# Side-chain replacements in a nanobody against a Bacillota replicase

A phenylalanine in a target loop lay against both the framework and CDR2 of the starting nanobody. Around it, helices and loops presented tyrosines, a histidine, lysines and a glutamate. The target was a replicase from Bacillota, possibly a single domain of it. All structures and binding outcomes described here were predicted by computation, and none came from an assay.

Target sequence: MGMDIYVGARGSGKTATLIKKSAETGAYILVATKFQAHAVYKQAKEMEYDIPFPLTVSEFFTRDKYFDNSYMKDHGLLIDELRSVLDIAFCGIPIHGATLNLDSLTDIKYLNPDERVSAVDESEQE

Starting nanobody: DVQLVESGGGLVQPGGSLRLSCAASESTISSYTMAWYRQGPGEQRELVAVIWIDGDTFYADSVKGRFTISRDNAKNMVYLLMSNLRPEDTAVYYCNRQGGPPWGQGTQVTVSS

Predicted complex (target, then binder):
């Protein structure tokens, strides 16, 4: 099964969407900083959802044994603020671009979509 | 098969102190962020304190300055030292790695005169 990607402006409900999925599945939300971990958990509490306490990127890299942890493999990850996570993961080295293989995705979902942008960007690359 | 066992709860008078303990039976907890939660009668479970792998801590505003979370990785233990206890601290207290399910049975703290 592929990965869902959620795209939207600030305040579009991206984090709330991940909180709902975390509560449903037990997946951990992975965030860049401890401040963000607490903020996501507080938002989940305000929404009355019970989620695992979010992981930080630093914790993840400190833990060589995560790949041996069956709980993590069974429940998986949801990444909030992907660019911020990548920035921490790569020590602030500038990331100038990326590609995604559509075969590896279940869906790309645009939240509170602006006008017509959501459907056009992928077709323009042809 | 990780099980976390909370202990150290009891009945205490307002202003009193208790130290809660959390023991892991199998897995080393040094590889995990650990947290204490509590759930009062008819209330939702709420975060009390977090201790990260690197030893940094975070406390809910309601307990800041009164409670101290700590860990002893050699003994595979997490502690919650509760001071200046108030009746509103009455709850079942839960210890959990990374703050998620499954939850144990917890340990009851009752603050009452």
């Amino acid at each position: 099964m592929g990965m869902d990607i959620y795209v939207g402006a600030r305040g579009s409900g991206k984090t709330a969407t991940l909180i709902k999925k975390s509560a449903e599945t037990g997946a951990y939300i992975l965030v860049a900083t401890k401040f963000q971990a607490h903020a996501v958990y507080k938002q989940a509490k305000e929404m009355e959802y019970d989620i695992p306490f979010p992981l930080t990127v630093s914790e993840f890299f400190t833990r060589d044994k995560y790949f041996d942890n069956s709980y993590m493999k069974d429940h998986g990850l949801l990444i909030d603020e992907l660019r911020s996570v990548l920035d921490i993961a790569f020590c602030g080295i500038p990331i100038h671009g990326a590609t995604l293989n559509l075969d590896s995705l279940t869906d790309i979902k645009y939240l509170n979509p602006d006008e017509r942008v959501s459907a056009v960007d992928e077709s323009e690359q042809e | 098969d990780v099980q976390l066992v909370e202990s150290g709860g009891g009945l205490v008078q307002p202003g009193g102190s208790l130290r809660l303990s959390c023991a892991a039976s199998e897995s080393t907890i040094s590889s995990y962020t650990m947290a204490w939660y509590r759930q009062g009668p008819g209330e939702q479970r709420e975060l009390v304190a977090v201790i990260w792998i690197d030893g940094d801590t975070f406390y809910a505003d309601s307990v800041k300055g009164r409670f101290t979370i700590s860990r002893d990785n050699a003994k595979n233990m997490v502690y919650l030292l509760m001071s200046n206890l108030r009746p509103e601290d009455t709850a079942v207290y839960y210890c959990n790695r990374q703050g998620g399910p499954p939850w144990g049975q917890g340990t009851q703290v009752t603050v009452s005169s």

Numbering runs sequentially along each chain, without an antibody scheme. Initially, binder Leu47, Val50 and Trp52 surrounded that phenylalanine, target Phe53, while binder Gly99 made a backbone hydrogen bond with it. Binder Asp54 and Asp56 formed salt bridges with target Lys34. Each trial altered the binder and was compared with the incumbent, the best design up to that point.

## Trial 1: Tyr32Asp/Arg97Asn

Tyr32Asp/Arg97Asn was computed to be unfavorable. Tyr32 in CDR1 had rested against target Arg63, while Arg97 in CDR3 only grazed target Tyr28 and Asn69. The variant could not be placed reliably, and neither replacement could be blamed alone.

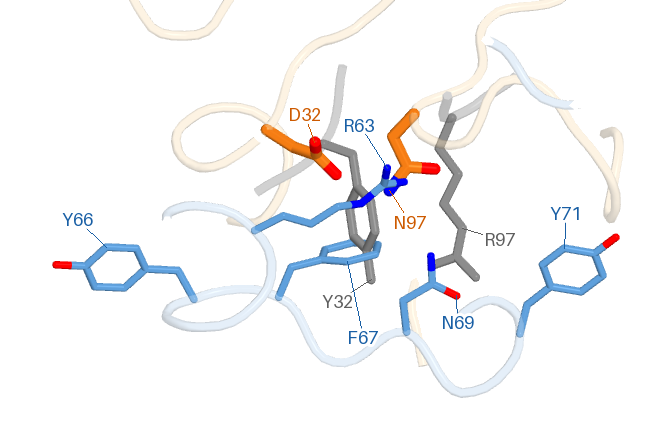
Tyr32Asp/Arg97Asn near target Arg63, Asn69 and Tyr71, with old side chains gray, new ones orange and target residues blue. Each close-up shows one of several predicted models, with close polar atoms joined by dashes; the text counts only contacts that most of the models share.

## Trial 2: Thr33Ile

Thr33Ile made binding less likely, by the model. The CDR1 threonine had hydrogen-bonded to target Glu59, which an isoleucine side chain cannot do. No dependable pose emerged, suggesting that the starting interface relied on this bond.

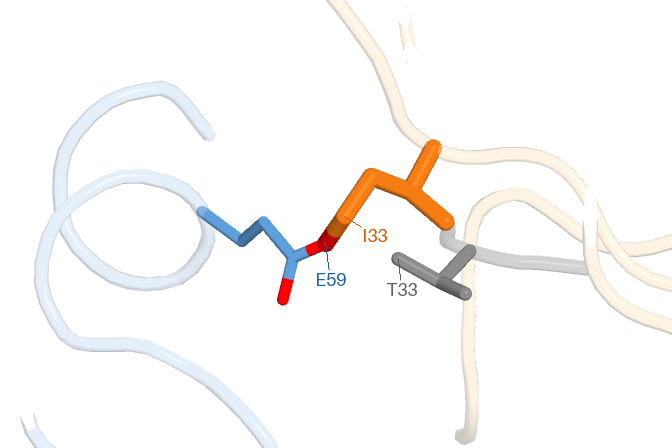
Thr33Ile beside target Glu59.

## Trial 3: Gly99Ala/Pro101Gly

Gly99Ala/Pro101Gly, both in CDR3, was computed to be about neutral and was not kept. Ala99 lost the backbone bond to target Phe53 and merely brushed Tyr28, while Gly101 gave up proline's faint contact with target Tyr71. Binder Gln98 gained a hydrogen bond to the backbone of target Pro54, perhaps offsetting the losses.

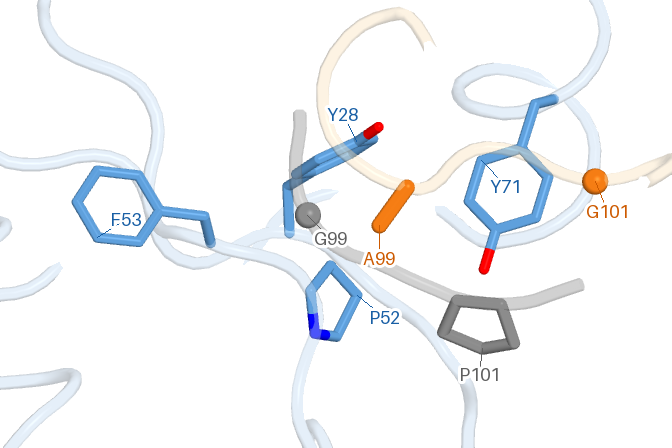
Gly99Ala/Pro101Gly near target Tyr28, Phe53 and Tyr71.

## Trial 4: Ser31Glu/Trp52Thr

By the model, Ser31Glu/Trp52Thr was less likely to bind. Ser31 in CDR1 had scarcely reached target Arg63, whereas Trp52 in CDR2 had lain against target Lys34, Phe53 and Glu59. The variant had no trustworthy pose. Losing the large ring was a plausible cause, although the paired replacement left that unproven.

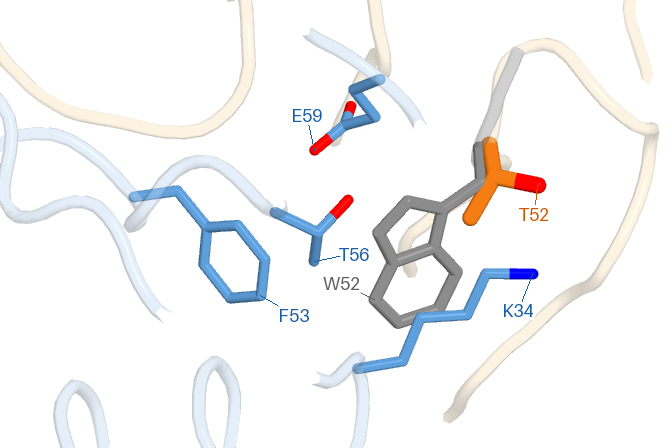
Trp52Thr, laid onto the earlier design's pose, with target Lys34, Phe53 and Glu59.

## Trial 5: Trp52Gln

Trp52Gln was computed to be unfavorable. Glutamine offered hydrogen-bonding groups in place of the indole, yet the model found no convincing arrangement. A flexible polar chain apparently could not stand in for a ring between target Lys34, Phe53 and Glu59.

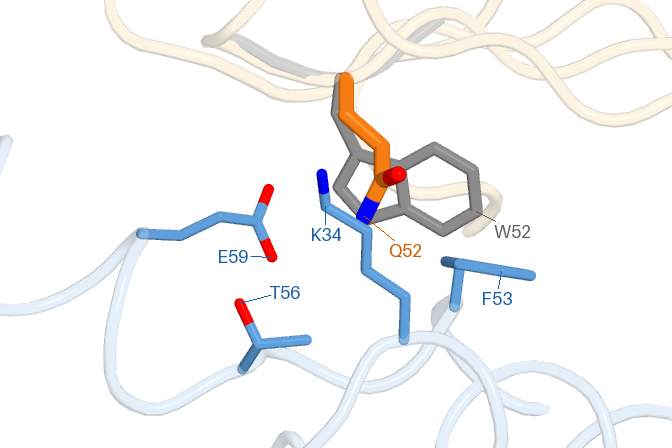
Trp52Gln, superimposed on the earlier design's pose, with target Lys34, Phe53 and Glu59.

## Trial 6: Thr33Val

Thr33Val lowered the modelled likelihood of binding, and the starting design remained the incumbent. Valine has nearly threonine's shape but lacks the hydroxyl that bonded to target Glu59. The pose again became uncertain, so in this background the missing bond seemed a better explanation than added bulk.

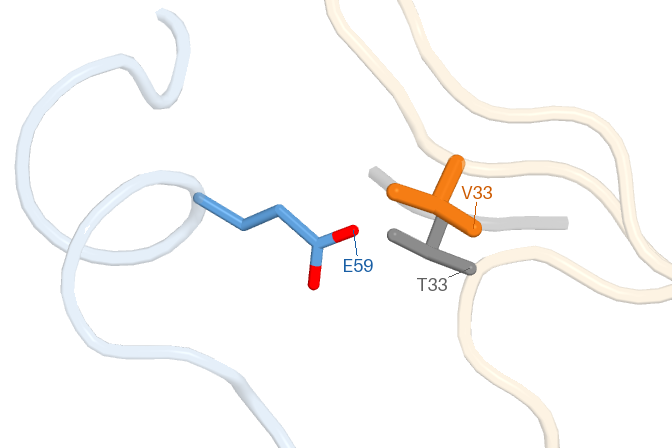
Thr33Val beside target Glu59.

## Trial 7: Trp52His

Trp52His was computed to be strongly favorable and became the incumbent. Histidine kept the contact with target Lys34, left Phe53, packed against His38, and hydrogen-bonded to both His38 and Glu59. The pose shifted: binder Phe58 gained packing against target Tyr41 and Lys42, and binder Gln98 bonded to the backbone of target Phe53.

An imidazole can both donate and accept hydrogen bonds from a compact, rigid ring. That probably suited this polar spot and let the neighboring residues settle against the target.

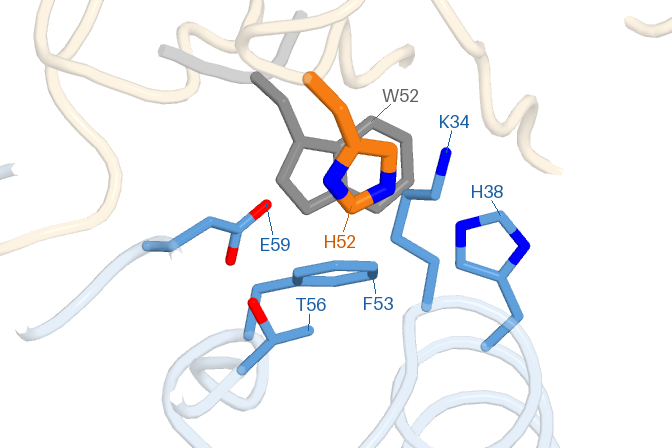
Trp52His among target Lys34, His38, Phe53 and Glu59.

## Trial 8: Val50Ile

With Val50Ile, the nanobody was less likely to bind, by the model. This CDR2 position kept its contact with target Phe53 and now also reached His38. However, the pose moved, and binder Phe58 lost its packing against target Tyr41, Lys42 and Phe53. Isoleucine's particular shape seemed to cost more next door than it gained locally.

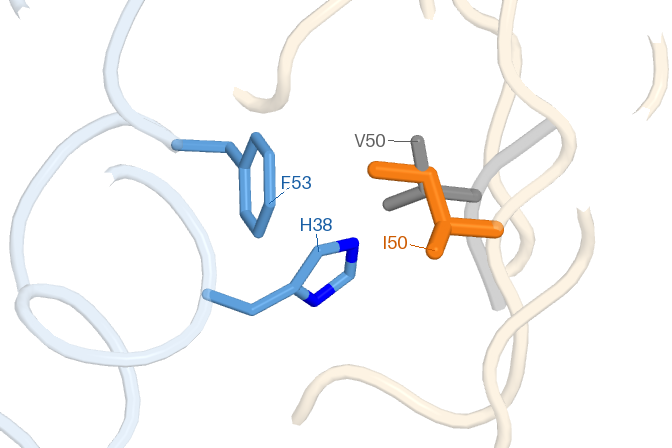
Val50Ile with target His38 and Phe53.

## Trial 9: Gln98Phe

The computed effect of Gln98Phe was strongly unfavorable. This CDR3 glutamine had hydrogen-bonded to the backbone of target Phe53 and Pro54 and rested on Leu55. Phenylalanine packed against target Tyr28, Leu55 and Phe67 but lost those bonds. As the pose shifted, binder Gly100 lost its backbone bond to target Tyr28, while binder Leu47 gained one to target Tyr41. Nonpolar contact was apparently a poor exchange for satisfying the target's exposed backbone.

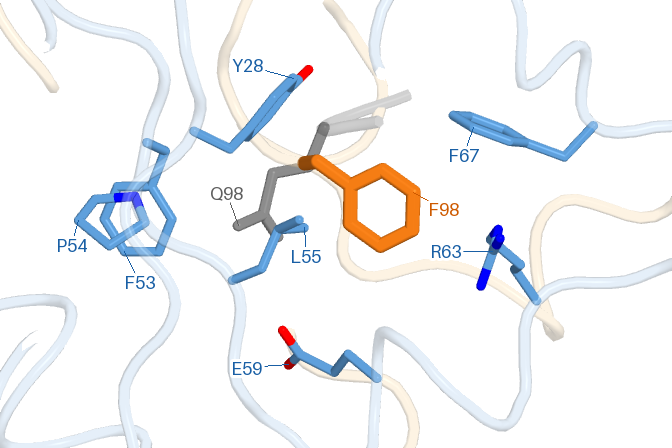
Gln98Phe with target Tyr28, Phe53, Pro54, Leu55 and Phe67.

## Trial 10: His52Leu

His52Leu left the design far less likely to bind, by the model. Leucine could not reproduce histidine's hydrogen bonds to target His38 and Glu59, and no reliable pose remained. This supported the inference that the position needed a ring with polar atoms.

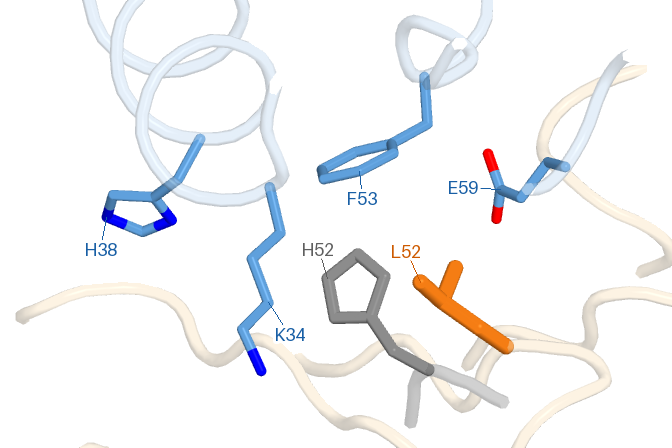
His52Leu among target Lys34, His38, Phe53 and Glu59.

## Trial 11: Phe58Leu

Phe58Leu was computed to be highly unfavorable. The CDR2 phenylalanine had spanned target His38, Tyr41, Lys42 and Phe53, and with leucine the complex could not be modelled with confidence. This largely aromatic patch probably called for a broad, flat ring, with hydrophobicity alone being insufficient.

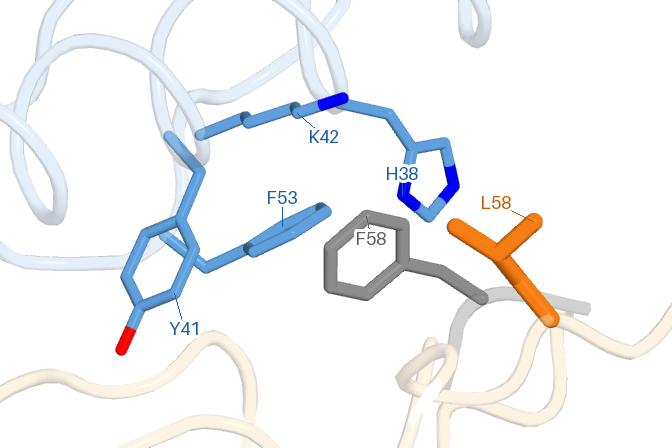
Phe58Leu with target His38, Tyr41, Lys42 and Phe53.

## Trial 12: Tyr32Phe

Binding became less likely with Tyr32Phe, by the model. In the incumbent, Tyr32 lay against target Arg63 and Phe67 and hydrogen-bonded to Asp64. Phenylalanine retained only the Arg63 contact, suggesting that the hydroxyl helped hold the ring in place.

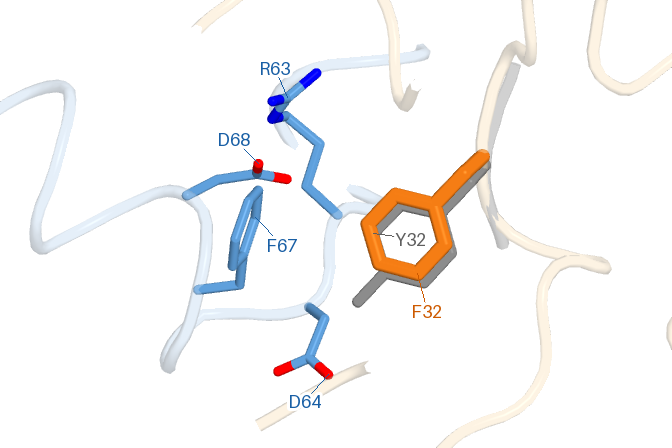
Tyr32Phe near target Arg63, Asp64 and Phe67.

## Trial 13: Val50Leu/Gly100Leu

Val50Leu/Gly100Leu was computed to be favorable, and both replacements were carried forward. Leu50 packed against target Phe53, as valine had. In CDR3, Leu100 preserved glycine's backbone bond to target Tyr28 and added side-chain packing against Tyr28, Tyr71 and Met72. Binder Tyr32 lost contact with target Arg63, and binder Gln98 with target Leu55.

Covering an aromatic and methionine surface with leucine was a plausible source of the gain, but neither replacement was tried alone.

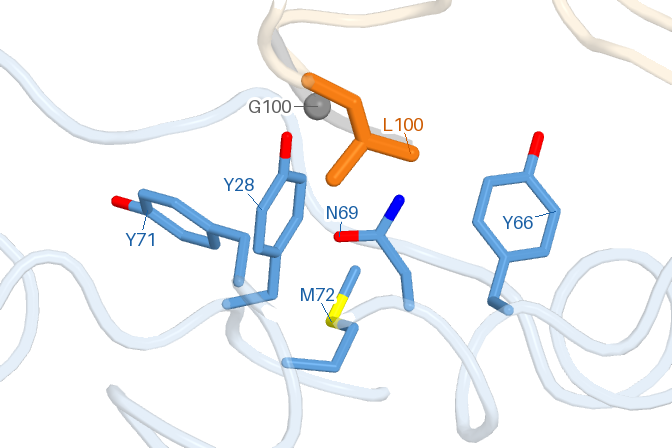
Gly100Leu with target Tyr28, Tyr71 and Met72.

## Trial 14: Tyr32Trp/His52Tyr

The model rated Tyr32Trp/His52Tyr less likely to bind. Trp32 traded tyrosine's packing and hydrogen bond with target Asp64 for contact with Phe67. Tyr52 lay against target Lys34 and Glu59 and still bonded to His38, but no longer to Glu59. Binder Gln98 lost its bond to the backbone of target Phe53, and binder Arg97 came close to the like-charged target Arg63. The larger rings may have disturbed the polar network, though their effects could not be separated.

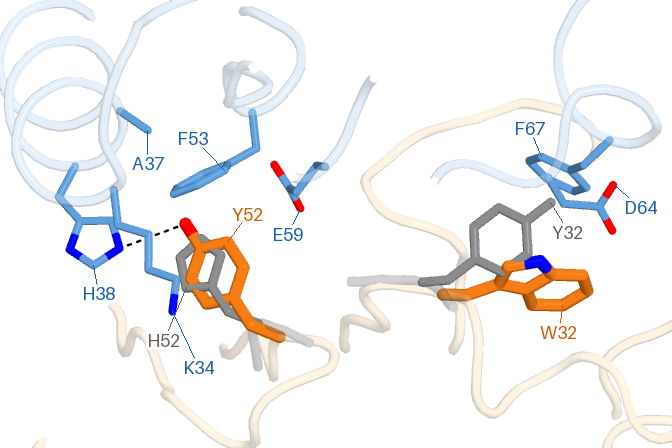
Tyr32Trp/His52Tyr with target Lys34, His38, Glu59, Asp64 and Phe67.

## Trial 15: Thr33Val

On this incumbent, Thr33Val was computed to be favorable and was retained. Valine exchanged the hydrogen bond to target Glu59 for packing against it. Binder His52 and Ile53 also gained packing with that glutamate, and Ile53 formed a backbone hydrogen bond to it.

The same replacement had been unfavorable in trial 6, before His52, Leu50 and Leu100 arrived. With His52 now bonding to target Glu59, the threonine hydroxyl had probably become dispensable, and its removal may have let CDR2 close in.

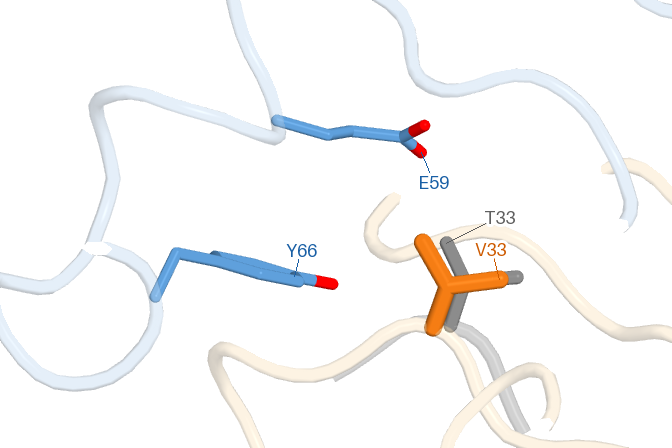
Thr33Val with target Glu59 and Tyr66.

## Trial 16: Asp56Glu

Asp56Glu left the modelled likelihood of binding essentially unchanged, so aspartate stayed. Either CDR2 acid packed against target Lys34 and formed a salt bridge with it. The flexible lysine presumably accommodated both lengths.

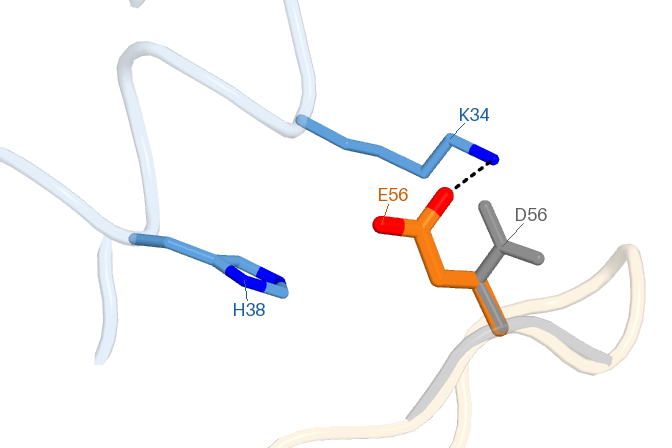
Asp56Glu near target Lys34 and His38.

## Trial 17: Gly99Leu

Gly99Leu was computed to be unfavorable and was dropped. Like glycine, leucine only skimmed target Tyr28. Binder Ser31 and Tyr32 gained packing with target Thr62 and Arg63, respectively. However, binder Gln98 lost its bonds to target Tyr66 and the Pro54 backbone, and binder Leu100 lost its backbone bond to target Tyr28. Since alanine had been tolerated in an earlier pair, leucine's bulk may have distorted CDR3.

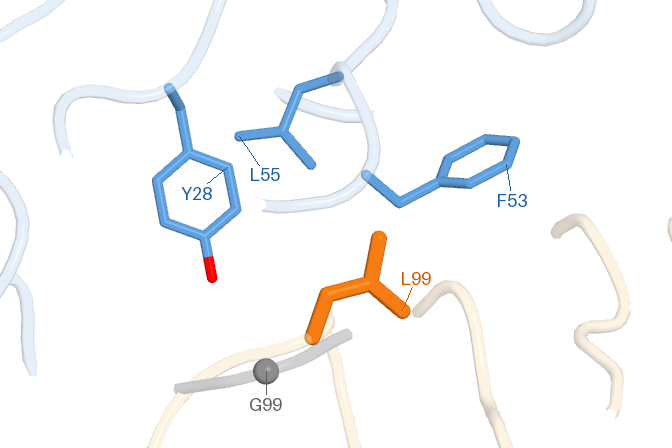
Gly99Leu near target Tyr28, Phe53 and Leu55.

## The resulting design

The best design carried Thr33Val/Val50Leu/Trp52His/Gly100Leu. By the model, it was far more likely to bind than the starting nanobody, and its interface was predicted with confidence.

Final nanobody: DVQLVESGGGLVQPGGSLRLSCAASESTISSYVMAWYRQGPGEQRELVALIHIDGDTFYADSVKGRFTISRDNAKNMVYLLMSNLRPEDTAVYYCNRQGLPPWGQGTQVTVSS

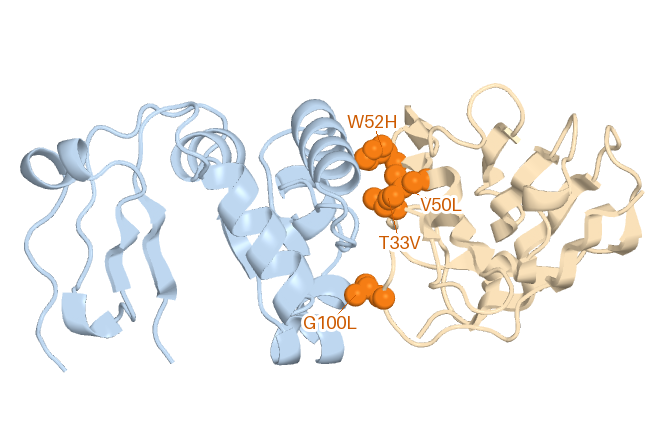
The whole final complex, with the target pale blue, the binder pale orange and the side chains that differ from the start as orange spheres.

## What the predictions favored at this site

The predictions favored a compact polar ring, histidine, at binder position 52 to link target His38 and Glu59. They also favored phenylalanine at 58 across target His38, Tyr41, Lys42 and Phe53, and glutamine at 98 to bond with the backbone of target Phe53 and Pro54. Leucines at binder positions 47 and 50 covered target Phe53, and another at 100 covered target Tyr28, Tyr71 and Met72, although the benefit of 50 and 100 was seen only jointly.

Acids at binder positions 54 and 56 paired with target Lys34, with either length acceptable at 56. Tyrosine was preferred at 32, though its partners varied and it ended against target Lys65. Valine at 33 was favored only in the later background, where His52 also bonded to target Glu59.

The predictions argued against ringless side chains at 52 and 58, isoleucine at 50, phenylalanine at 98 and bulk at 99. Added packing tended to be unfavorable when it displaced neighboring contacts, especially the hydrogen bonds of CDR3.